# Side-chain changes in a nanobody modelled against a RelE/ParE family toxin

A loop methionine stands out in this site on a type II toxin-antitoxin system RelE/ParE family toxin from Bacillota: three side chains of the starting binder, a 112-residue nanobody, gather around it. All structures and effects on binding described here are a computational model's estimates, presumably reasonable but not measured.

Target sequence: MNNSYNISLTKKAEKFIKKQNRDTQKRIIKAIIELPEGDVKKLKGMDEIYRLRVGDFRVLFEKNDKELMIIIVEIGNRGQIYK

Starting binder: EVQLVESGGGLVQAGGSLRLSCVASGITLDDRLMAWYRQPPGNERDWVATIGPGILKYADSVKGRFTVSRDNAKNTLYLQMNSLEPEDTATYYCWDPMLEIWGQGTLVTVSS

The predicted pose of the binder on its target:
């Protein structure tokens, strides 16, 4: 059988997705469902913390390979910096 | 503009304690995923600790001696360092992985 992961989202991550328009919601959810595939990078030195890039969005997630669990911790957009 | 500003570094003898602060402006910390790193002289930056939603993790080398906390009223992240050793000598940085923003760093020197 496949080593598929059980994926859950924090309330913070769910809230972020719900604020996005429909097309953005679909794009982010599709990328999350495909984890651990995609534009994924392990954050240097951090225990089991990864970043998935989806366009201008960043998805920070925890991945436990022994339990086959992924927790979407936080989602954000780098482009929301005010000057 | 988003900024992270560390302070509280200094010279301390082995066995001593220091508390570092990281004050954020331009963003609200709340339960945001944040990290502490350190850069020993002549070396690369090493991960120290991470705090976030349901997350509190420490590097093995600091476990039991260092504690991360935050005060949301002051929008400040703390690193309490106890039982300091000369090997803890480094410039300490806080880091926002979502925005990929570092603070300027604060120097901690631990003498024997």
């Amino acid at each position: 059988m496949n080593n598929s992961y059980n994926i859950s989202l924090t309330k913070k991550a769910e809230k972020f997705i719900k604020k996005q328009n429909r097309d953005t919601q679909k794009r982010i959810i599709k990328a999350i469902i495909e984890l651990p595939e995609g534009d994924v990078k392990k954050l240097k030195g951090m225990d089991e913390i990864y970043r998935l890039r989806v366009g201008d969005f960043r998805v920070l997630f925890e991945k436990n390979d022994k339990e086959l669990m992924i927790i979407i911790v936080e989602i954000g957009n780098r482009g929301q910096i005010y000057k | 503009e988003v900024q992270l500003v560390e302070s509280g570094g200094g010279l301390v003898q082995a066995g001593g304690s220091l508390r570092l602060s990281c004050v954020a402006s331009g963003i609200t910390l709340d339960d945001r995923l944040m990290a502490w790193y350190r850069q020993p002289p002549g070396n690369e930056r090493d991960w120290v600790a991470t705090i976030g939603p349901g997350i509190l993790k420490y590097a093995d080398s600091v476990k039991g001696r260092f504690t991360v906390s935050r005060d949301n009223a002051k929008n400040t992240l703390y690193l309490q360092m106890n039982s300091l050793e000369p090997e803890d000598t480094a410039t300490y940085y806080c880091w926002d992985p979502m925005l990929e923003i570092w603070g300027q760093g604060t120097l901690v020197t631990v003498s024997s």

Numbering is sequential along each chain and follows no antibody scheme. The methionine is target M46, contacted by binder W47 in the framework, T50 in CDR2 and W95 in CDR3. Target L60 and V73 offer more nonpolar surface, while target K12, K44, R58, E62 and E74 form salt bridges with the binder.

## Variant 1

Probably, K to H at position 57 with M to Q at position 98 leaves the nanobody binding less tightly than the starting design. Binder H57 gives up lysine's salt bridge to target E62 and hydrogen bond to the D47 backbone. Binder Q98 hydrogen-bonds to target R58, E74 and G76 but packs less widely, and binder R32 loses its salt bridge to E74. The new bonds may not repay these losses, and neither mutation is kept.

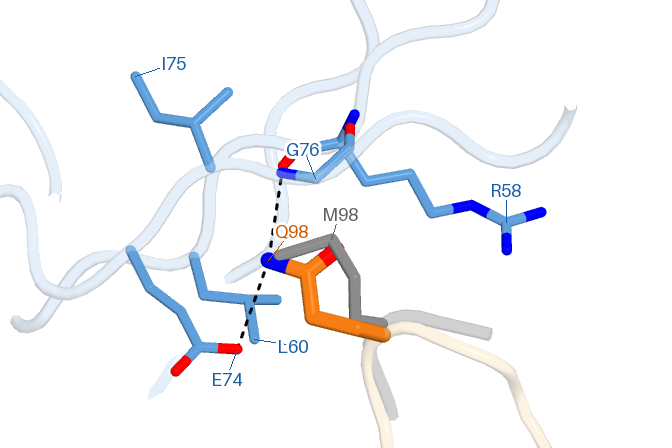
M to Q at position 98, with the old side chain gray, the new one orange, and target R58, L60, E74, I75 and G76 blue. Throughout, dashed lines are the polar contacts of just the one model drawn; some don't hold up in repeat predictions, and the text doesn't count them.

## Variant 2

With R to S at position 32 and P to I at position 97, predicted affinity falls sharply. Serine cannot reproduce the salt bridge from binder R32 to target E74. Binder P97 only grazes target L43 and L60, though its ring may shape CDR3. The variant cannot be placed reliably on the target, so both explanations are conjecture.

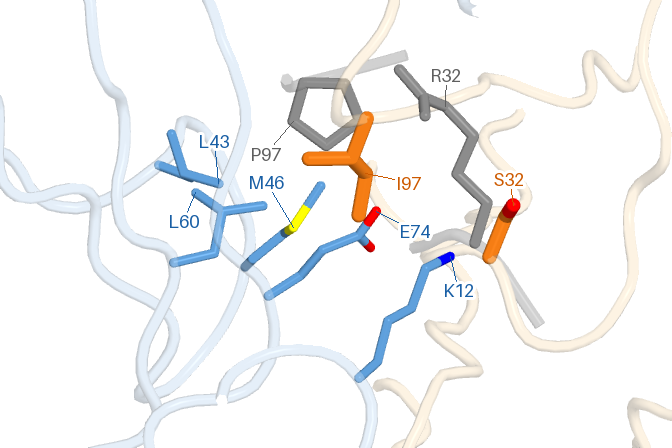
P to I at position 97 and R to S at position 32, with target K12, L43, M46, L60 and E74.

## Variant 3

Computed against the starting design, I to V at position 55 with M to I at position 98 is positive for binding. Binder V55 still rests on target V73, and binder I98 keeps methionine's contacts with target R58, L60, E74 and G76, losing I75. Binder K57 trades its hydrogen bond to target D47 for packing on I49. Isoleucine is less flexible than methionine and may cost less to fix in place, but the mutations are not tested separately. Both are carried forward.

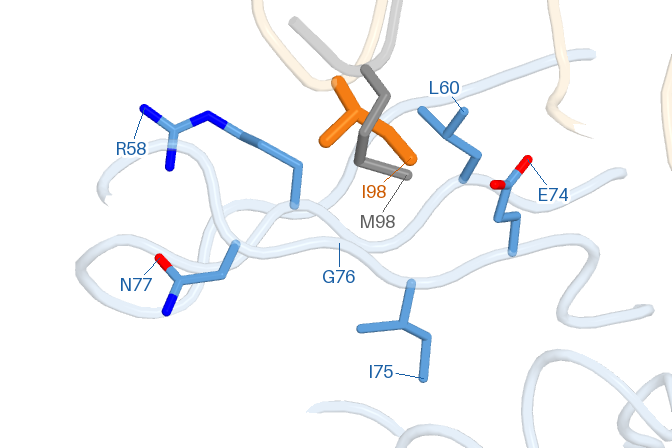
M to I at position 98, with target R58, L60, E74 and G76.

## Variant 4

R to P at position 32 is predicted to leave the nanobody binding less tightly than the best design so far. Either residue only brushes target K12 and E74. Nearby, binder D31 loses its salt bridge to K12 as the D30 and D31 backbones hydrogen-bond to that lysine, suggesting that proline reshapes CDR1. Binder L99 also leaves target R78.

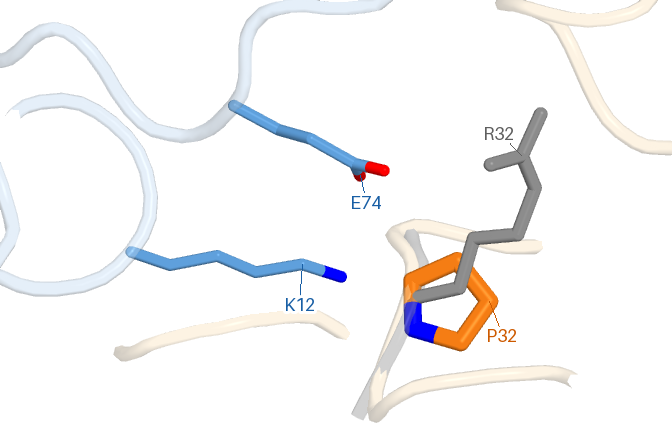
R to P at position 32, with target K12 and E74.

## Variant 5

With R to L at position 32 and V to W at position 55, modelled affinity drops steeply. Binder position 32 remains marginal, while W55 abandons target V73 to lie against I49 and hydrogen-bond to E62. Binder K57 loses both of those partners, so the bulky ring plausibly displaces a useful salt bridge.

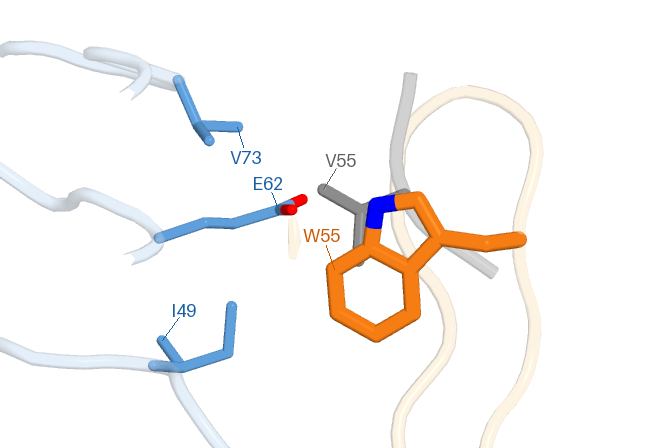
V to W at position 55, with target I49, E62 and V73.

## Variant 6

Against the best design so far, D to Y at position 31 with V to F at position 55 computes as strongly negative for binding. Tyrosine removes the charge that pairs binder D31 with target K12, and phenylalanine may be too large for valine's place on target V73. No dependable complex emerges to distinguish these possibilities.

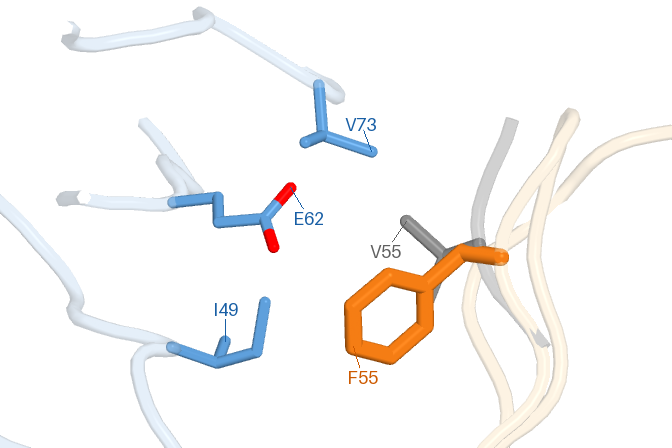
V to F at position 55, with target I49, E62 and V73.

## Variant 7

The mutation L to W at position 33 is expected to leave the nanobody binding far less tightly. Binder L33 lies against target L60, and its backbone hydrogen-bonds to target E74. Tryptophan's double ring may not fit here, although the variant's placement is too uncertain to show a clash.

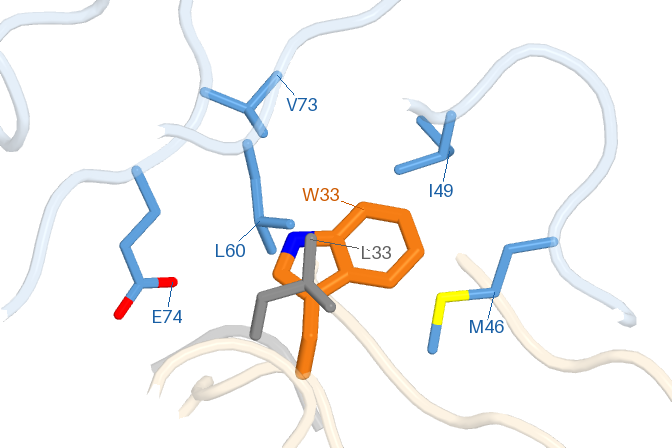
L to W at position 33, with target M46, I49, L60, V73 and E74.

## Variant 8

With E to P at position 100, predicted affinity rises. The salt bridge to target R58 disappears, and binder P100 makes no lasting contact of its own. Its neighbour L99, however, exchanges packing on target R78 for a hydrogen bond between its backbone and that of target G79. Proline restricts backbone rotation and may hold CDR3 in a shape suited to this bond. The mutation is kept.

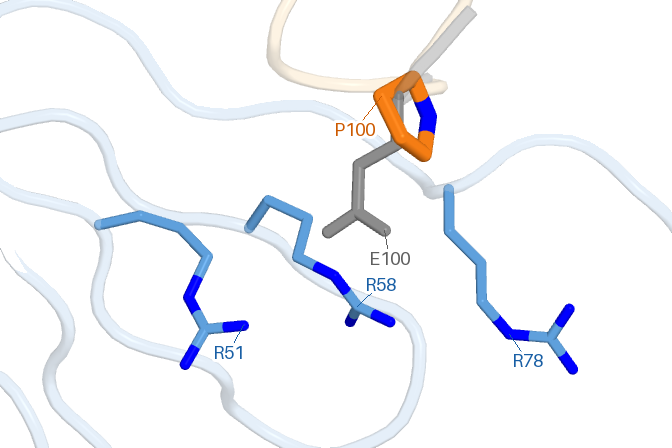
E to P at position 100, with target R51, R58 and R78.

## Variant 9

The computed effect of P to A at position 53 with L to E at position 99 is strongly negative. Binder A53 retains target V73 but loses K12, while binder E99 still hydrogen-bonds to the target G79 backbone. Binder T50 and K57 no longer pack against target M46 and I49, respectively, although K57 regains its bond to D47. Thinner packing across CDR2 may explain the decline.

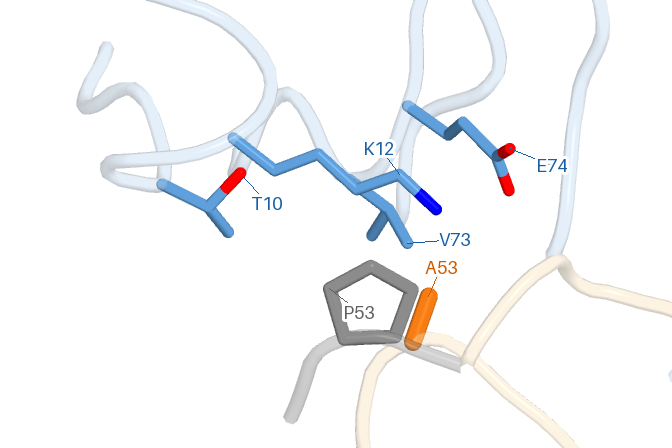
P to A at position 53, with target T10, K12, V73 and E74.

## Variant 10

In the prediction, L to S at position 33 with K to H at position 57 leaves the nanobody binding less tightly. Binder S33 adds a side-chain hydrogen bond to target E74 but no longer covers L60. Binder H57 stays on target I49, with a hydrogen bond replacing the E62 salt bridge. Lost nonpolar contact and lost charge pairing could each contribute.

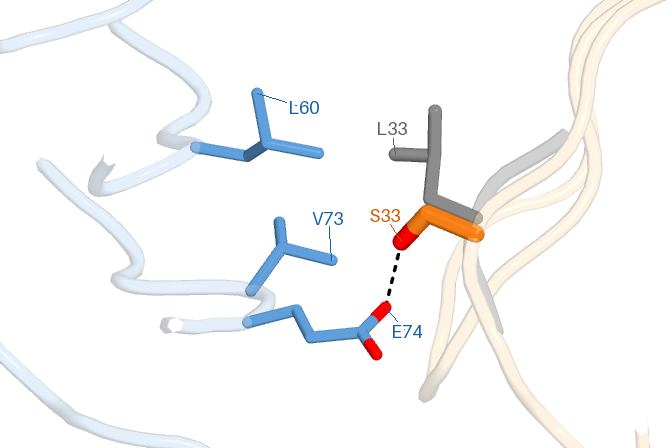
L to S at position 33, with target L60, V73 and E74.

## Variant 11

With R to P at position 32 and W to R at position 95, expected affinity falls a long way, and no trustworthy binding geometry is found. Binder W95 covers target L43 and M46, a nonpolar surface that probably suits a charged arginine poorly. The proline is already unfavorable alone in variant 4, so arginine cannot be assigned the whole loss.

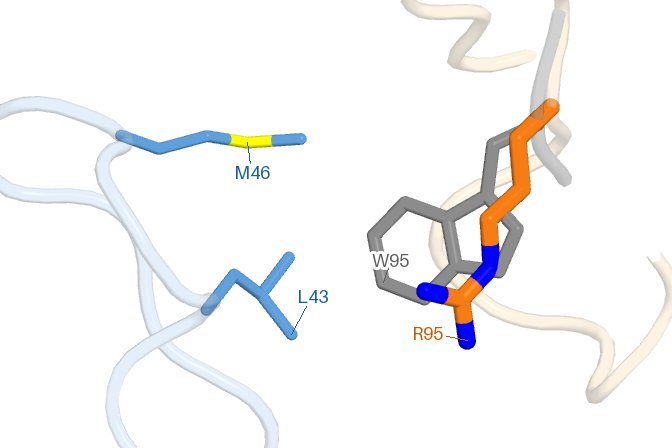
W to R at position 95, with the variant overlaid on the earlier design's pose beside target L43 and M46.

## Variant 12

Computed against the best design so far, L to F at position 33 with T to A at position 50 is positive for binding. Binder F33 keeps leucine's contacts with target L60 and E74 and also reaches L43, M46 and I49. Binder A50 still touches M46, and its smaller size may make room for the ring. Binder R32 regains its salt bridge to target E74, and binder P53 meets target T10. Both mutations are carried forward.

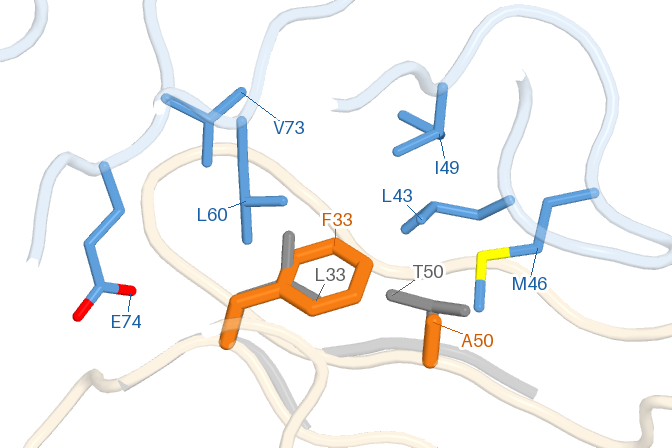
L to F at position 33 and T to A at position 50, with target L43, M46, I49 and L60.

## Variant 13

Together, L to I at position 29 and F to L at position 33 are predicted to loosen binding. Binder position 29 loses only a glancing contact with target K12. Binder L33 holds target I49 and L60 but falls short of L43 and M46, which seems the likelier cause, though the two mutations are not separated.

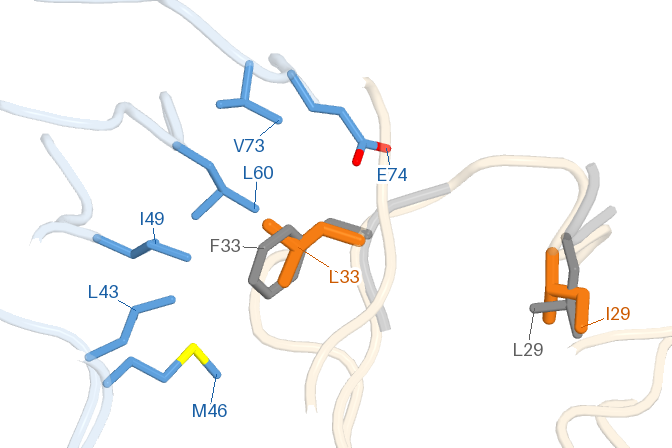
F to L at position 33 and L to I at position 29, with target L43, M46, I49 and L60.

## Variant 14

With F to I at position 33, computed affinity falls sharply. Binder I33 contacts target L60 and E74 but loses L43, M46 and I49, and the salt bridge from binder R32 to E74 breaks. This single mutation shows that phenylalanine matters in this setting, probably because its ring spans a patch that a short, branched side chain cannot.

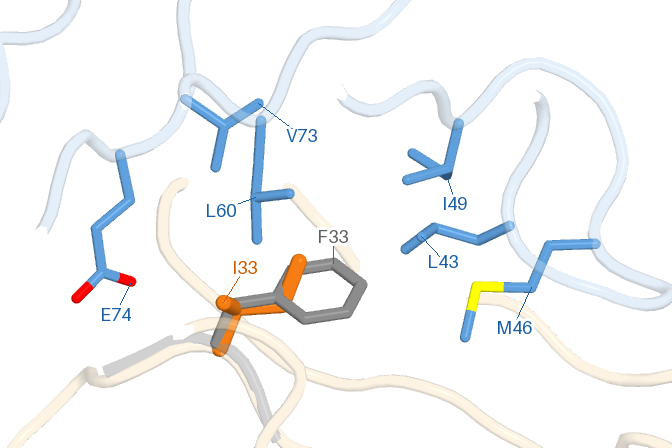
F to I at position 33, with target L43, M46, I49, L60 and E74.

## Variant 15

Relative to the best design so far, A to R at position 50 computes as strongly negative for binding. Binder R50 keeps target M46, reaches I49 and hydrogen-bonds to the D47 backbone. Meanwhile binder F33, P53 and K57 lose their packing on target L43, T10 and I49, respectively. The long, charged side chain appears to gain contacts at its neighbours' expense.

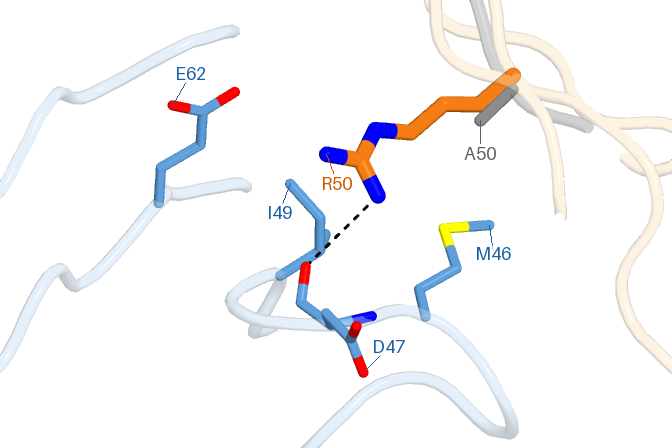
A to R at position 50, with target M46, D47, I49 and E62.

## Variant 16

As modelled, A to F at position 35 with L to Q at position 99 leaves the nanobody binding much less tightly. Binder A35 sits at the edge of target M46, where a ring could cause crowding. Binder L99 bonds to target G79 through its backbone, which glutamine could in principle also do. Without a reliable structure of the complex, the cause remains open.

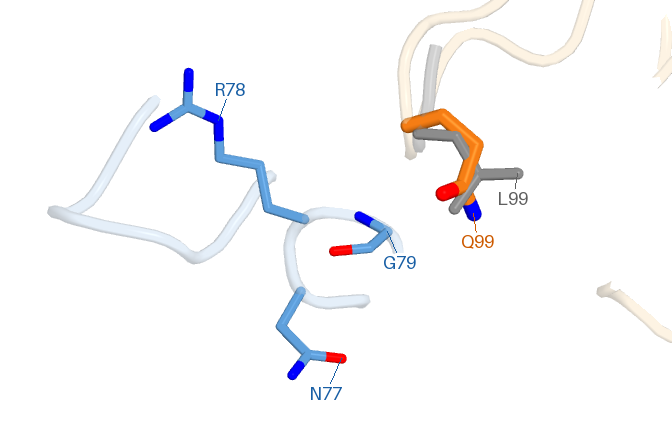
L to Q at position 99, with target N77, R78 and G79.

## The best design and what the target favors

Variant 12 is the best design overall and is predicted to bind far better than the start. It carries L to F at position 33, T to A at position 50, I to V at position 55, M to I at position 98 and E to P at position 100.

Final binder: EVQLVESGGGLVQAGGSLRLSCVASGITLDDRFMAWYRQPPGNERDWVAAIGPGVLKYADSVKGRFTVSRDNAKNTLYLQMNSLEPEDTATYYCWDPILPIWGQGTLVTVSS

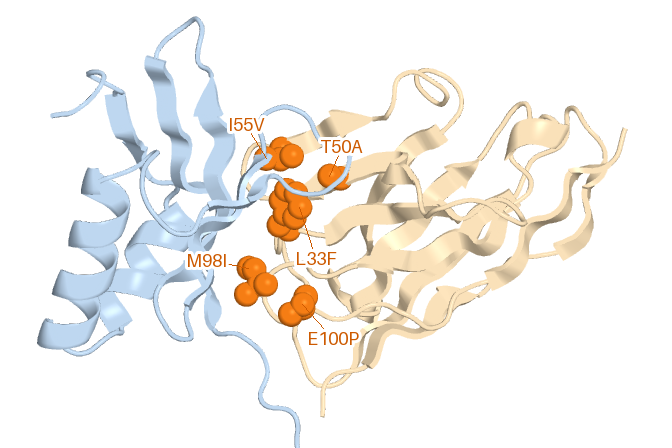
The whole final complex, with the target pale blue, the binder pale orange, and side chains that differ from the start as orange spheres.

The predictions favor closely fitted nonpolar cover over target L43, M46, I49 and L60. Binder F33 spans all four, supported by aromatic Y37, W47 and W95, a small A50, and P97 and I98. Compact binder P53 and V55 suit target V73. Around this core, binder D31, R32, E44 and K57 pair with the opposite charges of target K12, E74, K44 and E62, respectively. At binder position 100, proline is preferred to a salt-bridging glutamate, perhaps because it helps L99 meet the target backbone.

The predictions disfavor tryptophan or isoleucine at binder position 33, arginine at 50 and proline at 32. Paired mutations also caution, less conclusively, against large rings at 35 or 55, histidine at 57, and polar or charged replacements at 33, 95 or 98. Added bulk appears useful only where it extends the nonpolar cover without dislodging neighbouring contacts.